# Single replacements in a nanobody directed at Hhal_0948

The target was Hhal_0948, a UPF0235 family protein from Halorhodospira.

Target sequence: MPWITPDPEQDAWLVHVRVTPRAKRESLDVEGERLRVRLNTPPVDGKANTALRKLLARQFGVAKSAVSLLRGERSRDKTVRITAPKQWPAGLPHPGEPPAP

Starting nanobody sequence: DVQLVESGGGLVQPGGSLRLSCAASGRTTSYGAMGWFRQAPGKEREFIGAIYIHSGSTYYAVSEKGRFTISRDNSKNTLYLQMNSLRPEDTAVYYCAARESLSITRRAERYDYWGQGTLVTVSS

The site combined a short helical turn (Pro8 to Gln10), strand residues (Asp7, Asp11 to Trp13, Thr83) and loop segments (Ala84 to Trp88, His94 to Glu97). In the starting design, the nanobody's CDR2 lay against target Pro8, Glu9, Trp13 and His94, while CDR3 spanned Glu9, Asp11 to Trp13 and Ala84 to Trp88. Numbering is sequential along each chain and follows no antibody scheme. All structures and binding outcomes here were computed, and none was measured experimentally.

## Step 1: Y59N

Y59N, in CDR2, was predicted to be strongly deleterious relative to the starting design. Binder Tyr59 had rested against target Pro8 and hydrogen-bonded to Glu9, whereas the asparagine variant could not be placed reliably on the target. Asparagine can form hydrogen bonds too, but probably lacked the reach and flat surface of the ring.

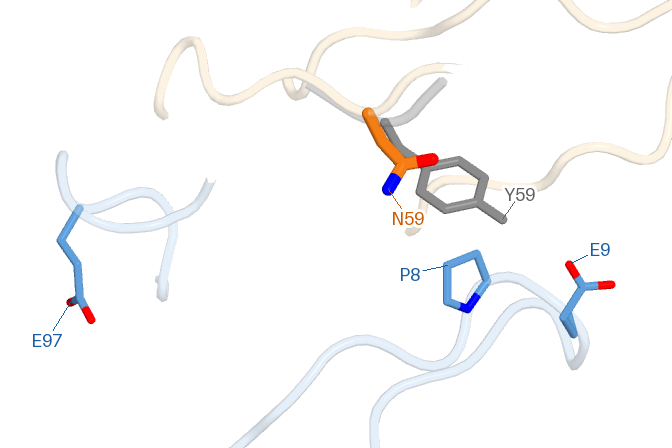
Y59N near target Pro8, Glu9 and Glu97, with the old side chain in gray, the new one in orange and target residues in blue. Dashes in these pictures mark polar contacts in a single prediction; the text counts only contacts that most of the models share.

## Step 2: L102D

The prediction for L102D, in CDR3, was also severely deleterious. The backbone of binder Leu102 had hydrogen-bonded to target Trp13 and the main chain of Pro85, and the residue nestled against Pro85, Lys86, Gln87 and Trp88. With aspartate, no dependable binding mode emerged. Burying a carboxylate beside proline and tryptophan rings was probably costly.

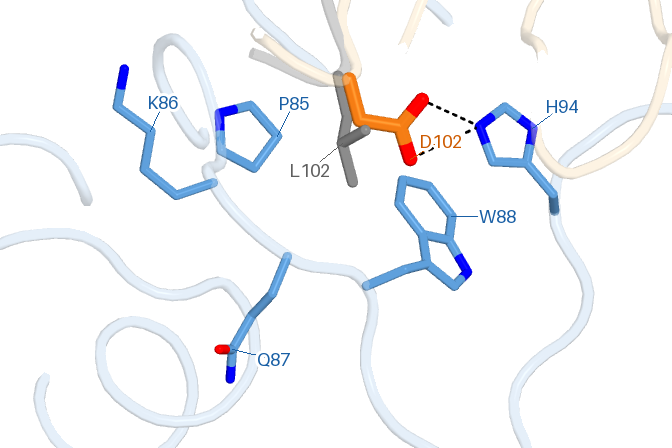
L102D with target Pro85 to Trp88 and His94.

## Step 3: S103R

S103R was predicted to have a large deleterious effect. Binder Ser103, in CDR3, had hydrogen-bonded to both the backbone and side chain of target Asp11 while touching Ala12. The arginine variant's position on the target was uncertain. Although its charge complements an aspartate, arginine was probably too long for a space occupied by a small hydroxyl side chain.

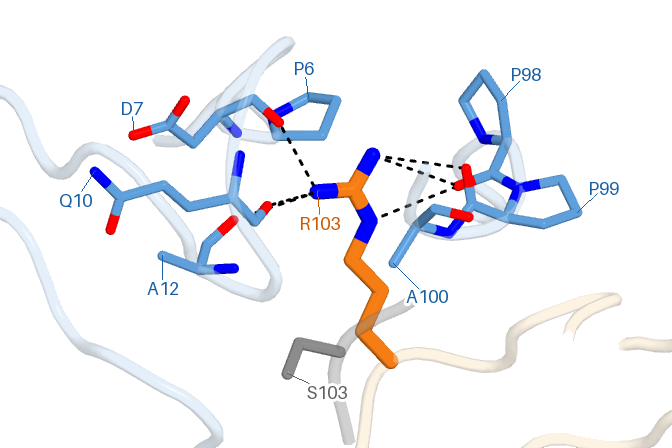
S103R with target residues including Pro6, Asp7, Gln10 and Ala12.

## Step 4: T58A

T58A was predicted to be beneficial, and the variant became the best design so far. Neither threonine nor alanine at this CDR2 position kept up any contact with the target, so the contacts did not explain the gain. An indirect effect on the neighbouring binder Tyr59 was one possibility.

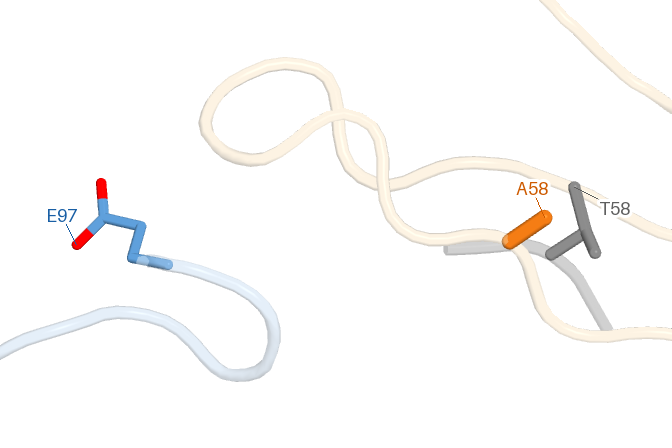
T58A with target Glu97.

## Step 5: Y59T

Made on the T58A design, Y59T came out as strongly deleterious in the prediction. Here binder Tyr59 lay against target Pro8 without the earlier hydrogen bond to Glu9, yet replacing it still left no trustworthy model of the complex. That suggested the ring's contact with proline mattered more than the hydroxyl's bond.

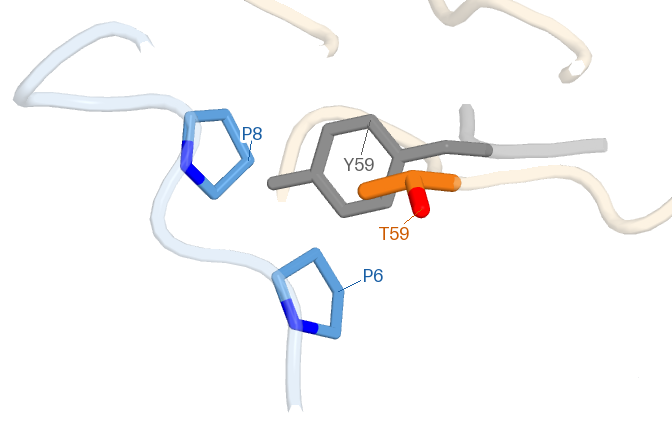
Y59T with target Pro6 and Pro8.

## Step 6: Y59A

A heavily deleterious effect was likewise predicted for Y59A. Alanine removed the ring that had covered target Pro8, and the nanobody no longer settled into a convincing position. Aromatic faces pair well with proline rings, and a methyl group presumably offered too little surface.

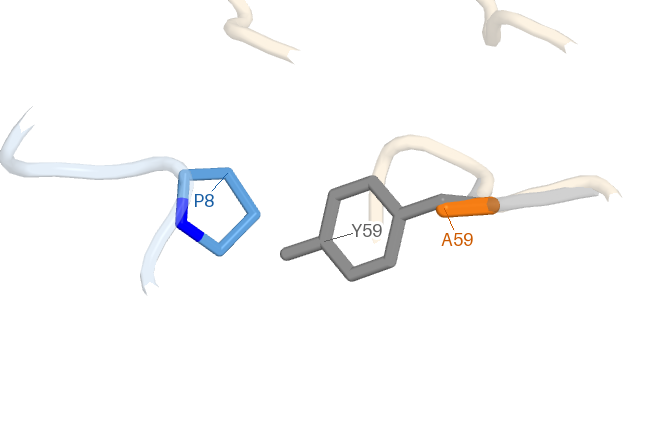
Y59A laid onto the earlier design's pose, with target Pro8.

## Step 7: T105M

T105M, in CDR3, was predicted to be highly deleterious. Binder Thr105 had sat against target Asp11, and with methionine the arrangement of the complex became unreliable. A long, nonpolar side chain may have been hard to accommodate where a compact, polar one had met the aspartate.

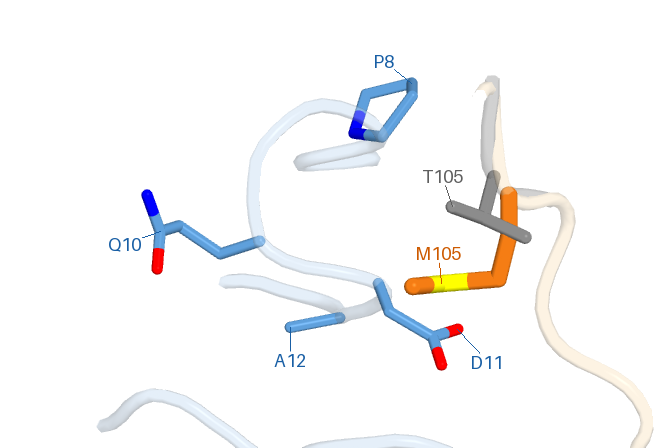
T105M laid onto the earlier design's pose, with target Pro8, Gln10, Asp11 and Ala12.

## Step 8: Y31L

The CDR1 replacement Y31L was predicted to be beneficial and joined T58A in the best design so far. Neither the tyrosine nor the leucine engaged the target consistently. The change may have altered how the binder's own loops sat, but the interface contacts offered no explanation.

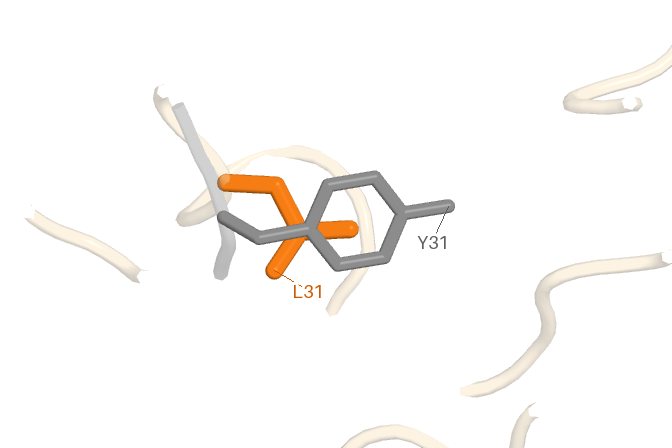
Y31L, with no target residue close enough to be drawn.

## Step 9: S101D

Against the T58A+Y31L design, S101D was predicted to be neutral and was not kept. Binder Ser101, in CDR3, had touched target Ala84 and hydrogen-bonded to Lys86. Aspartate retained the Ala84 contact, leaned against Lys86 and formed a salt bridge with it. Binder Tyr52 also gained a hydrogen bond to target His94, and binder Ser103 traded contact with Ala12 for Trp13. The new charge pair may only have repaid the lost hydrogen bond and the cost of stripping water from a carboxylate.

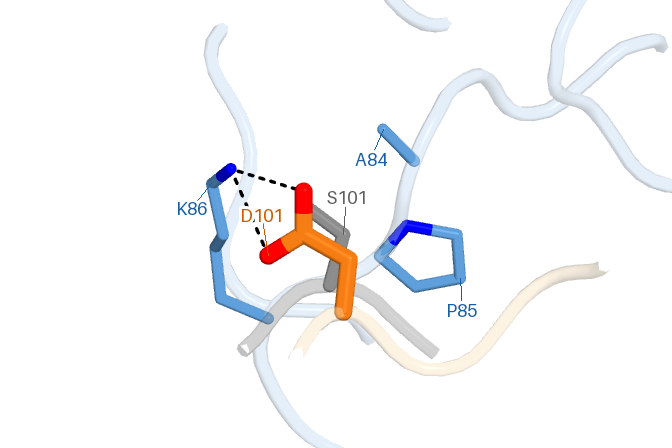
S101D with target Ala84, Pro85 and Lys86.

## Step 10: L102I

For L102I the predicted effect was strongly deleterious. Isoleucine preserved the backbone hydrogen bonds to target Trp13 and Pro85 and the contacts with Lys86, Gln87 and Trp88. Only the contact between binder Ser103 and target Ala12 disappeared, which hardly accounted for so large a drop. Branching closer to the backbone may have fitted less well. Together with L102D, this suggested that the position needed leucine's shape as well as its hydrophobicity.

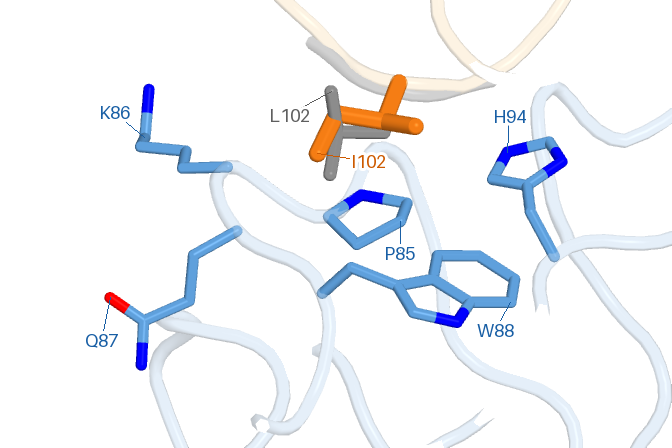
L102I with target Pro85 to Trp88 and His94.

## Step 11: S55L

S55L, in CDR2, was neutral in the prediction, leaving the best design so far unchanged. Binder Ser55 had touched target His94 and hydrogen-bonded to the backbone of Pro95. Leucine gave up both interactions and lay against Pro95 instead, while binder Ser103 drew into closer contact with target Asp11. Nonpolar contact apparently made up for the lost polar one.

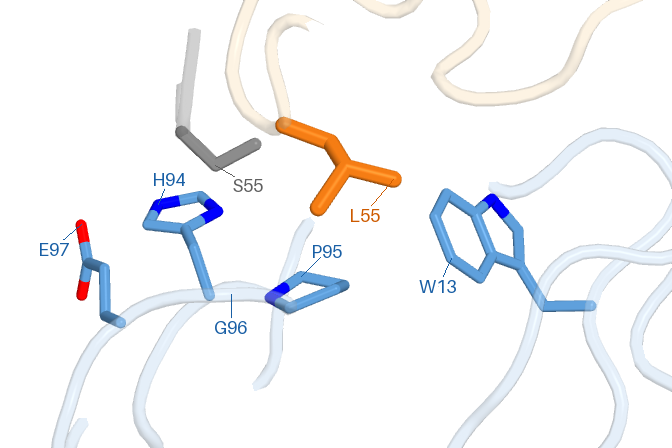
S55L with target Trp13 and His94 to Glu97.

## Step 12: S103W

S103W was predicted to be severely deleterious. Where the binder's serine had hydrogen-bonded to target Asp11 and fitted beside Ala12, tryptophan yielded no credible placement. Arginine and tryptophan differ chemically but are both bulky and lack the hydroxyl, so crowding and lost hydrogen bonds were likely shared causes.

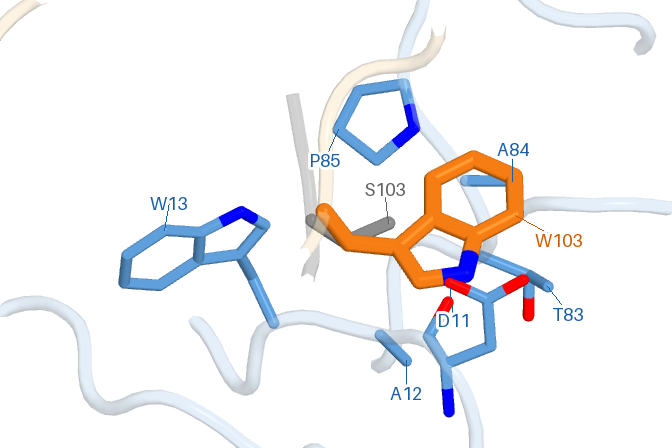
S103W laid onto the earlier design's pose, with target Asp11 to Trp13 and Thr83 to Pro85.

## Step 13: I104H

The prediction marked I104H, in CDR3, as strongly deleterious. Binder Ile104 had only grazed target Pro8 and Asp11. Histidine instead contacted Pro6 and Trp13, and the nanobody shifted on the target. Binder Ser103 and Arg110 gained close contact with target Asp11, but Tyr59 came away from target Pro8, and target Lys86 lost both its hydrogen bond with Ser101 and its contact with Leu102. The histidine's new contacts seemed to come at the expense of the wider fit.

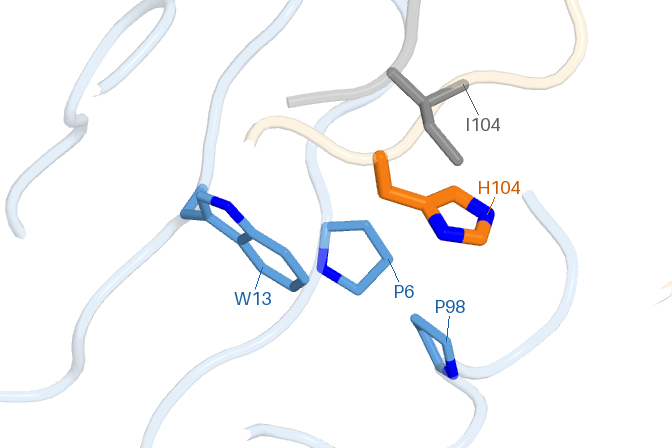
I104H with target Pro6, Trp13 and Pro98.

## Step 14: Y59T

Tried this time on the T58A+Y31L design, Y59T was again predicted to be highly deleterious. The complex could now be modelled, and the threonine merely brushed target Pro8, where tyrosine had lain against it. This supported the inference that short side chains could not reach far enough to cover the proline.

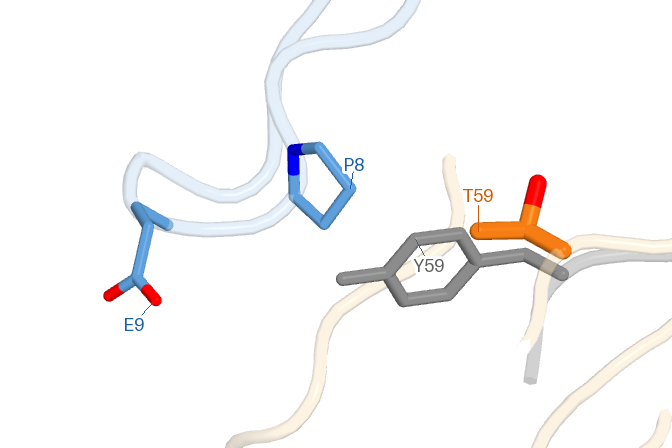
Y59T with target Pro8 and Glu9.

## Step 15: R99K

R99K, in CDR3, was predicted to be strongly beneficial, making T58A+Y31L+R99K the best design so far. Lysine kept the salt bridge that arginine had made with target Asp11, and the differences appeared elsewhere. Binder Tyr52 gained a hydrogen bond to target His94, and binder Thr105 gained one to the backbone of Pro8. Binder Ser103 exchanged target Ala12 for Trp13, while Ser101 lost its hydrogen bond to target Lys86.

Lysine's smaller charged group may have let CDR3 settle more favorably. However, the Tyr52 and Ser103 changes had also accompanied the neutral S101D, so they were unlikely to explain the gain alone.

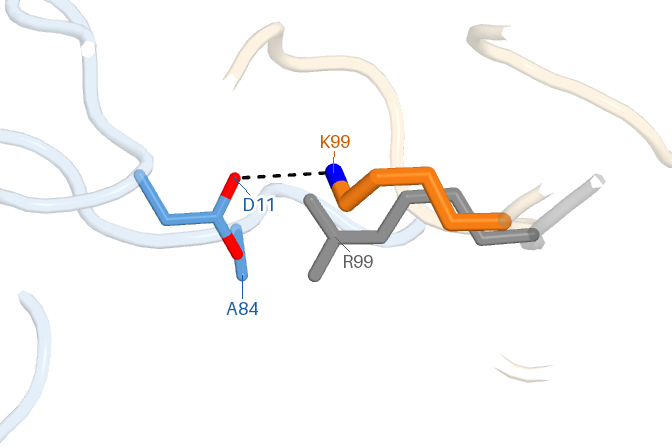
R99K with target Asp11 and Ala84.

## Step 16: T105P

On this new background, T105P had a large deleterious effect in the prediction. Binder Thr105 had hydrogen-bonded to the backbone of target Pro8 and rested against Asp11, and the proline variant found no well-defined position. Proline has neither a hydroxyl nor a backbone NH to donate, and its ring may also have distorted the loop.

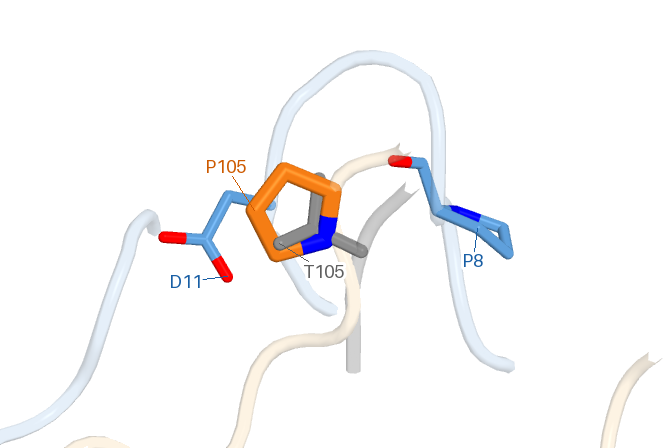
T105P laid onto the earlier design's pose, with target Pro8 and Asp11.

## Step 17: R106E

R106E, in CDR3, was predicted to be deleterious, though less so than the preceding replacement. Binder Arg106 had lain along target Glu9, formed a salt bridge with it and shared a main-chain hydrogen bond with Pro8. Glutamate retained only a glancing contact with Pro8. Binder Tyr52 also lost its hydrogen bond to target His94, and Ser103 shifted its close contact from target Trp13 to Asp11. The charge reversal probably turned attraction to Glu9 into repulsion.

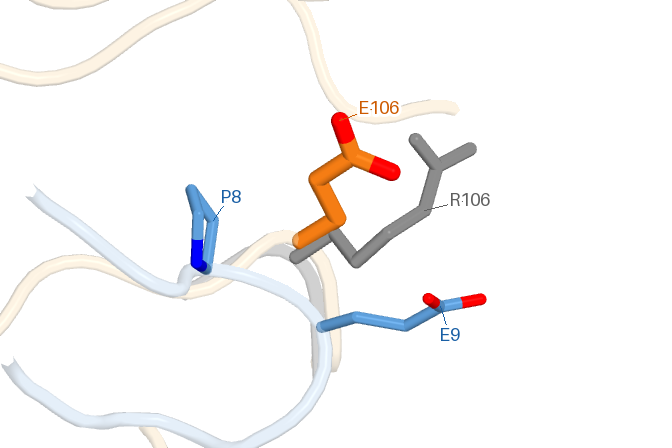
R106E with target Pro8 and Glu9.

## The final design: Y31L+T58A+R99K

The best design overall carried Y31L+T58A+R99K and was predicted to be a large improvement on the start.

Final nanobody sequence: DVQLVESGGGLVQPGGSLRLSCAASGRTTSLGAMGWFRQAPGKEREFIGAIYIHSGSAYYAVSEKGRFTISRDNSKNTLYLQMNSLRPEDTAVYYCAAKESLSITRRAERYDYWGQGTLVTVSS

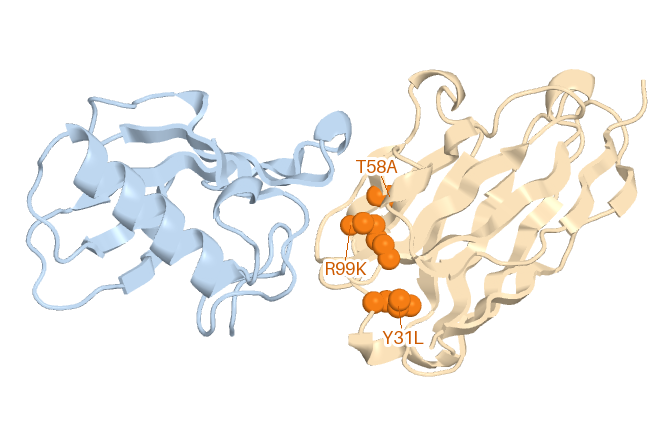
The whole final complex, with the target in pale blue, the binder in pale orange and the side chains changed by Y31L+T58A+R99K as orange spheres.

## What the predictions favored against this target

CDR3 carried most of the modelled interface. The predictions favored positive charge facing the target's acidic residues, with binder Lys99 and Arg110 paired with Asp11, and Arg106 with Glu9. At position 99, lysine was much preferred to arginine. They also favored leucine at 102 against the target's Pro85 to Trp88 loop, and small hydroxyl side chains at 103 and 105 beside target Asp11.

In CDR2, they favored tyrosine at 59 over target Pro8. Binder Tyr52 and His54 met target His94, with Tyr52 also reaching Trp13 and Pro95, though neither was varied. Binder positions 55 and 101 tolerated leucine and aspartate respectively, while Leu31 and Ala58 helped without lasting target contact.

The changes to avoid, by these predictions, were short side chains at binder position 59, aspartate or even isoleucine at 102, bulk at 103, histidine in place of Ile104, methionine or proline at 105, and negative charge at 106.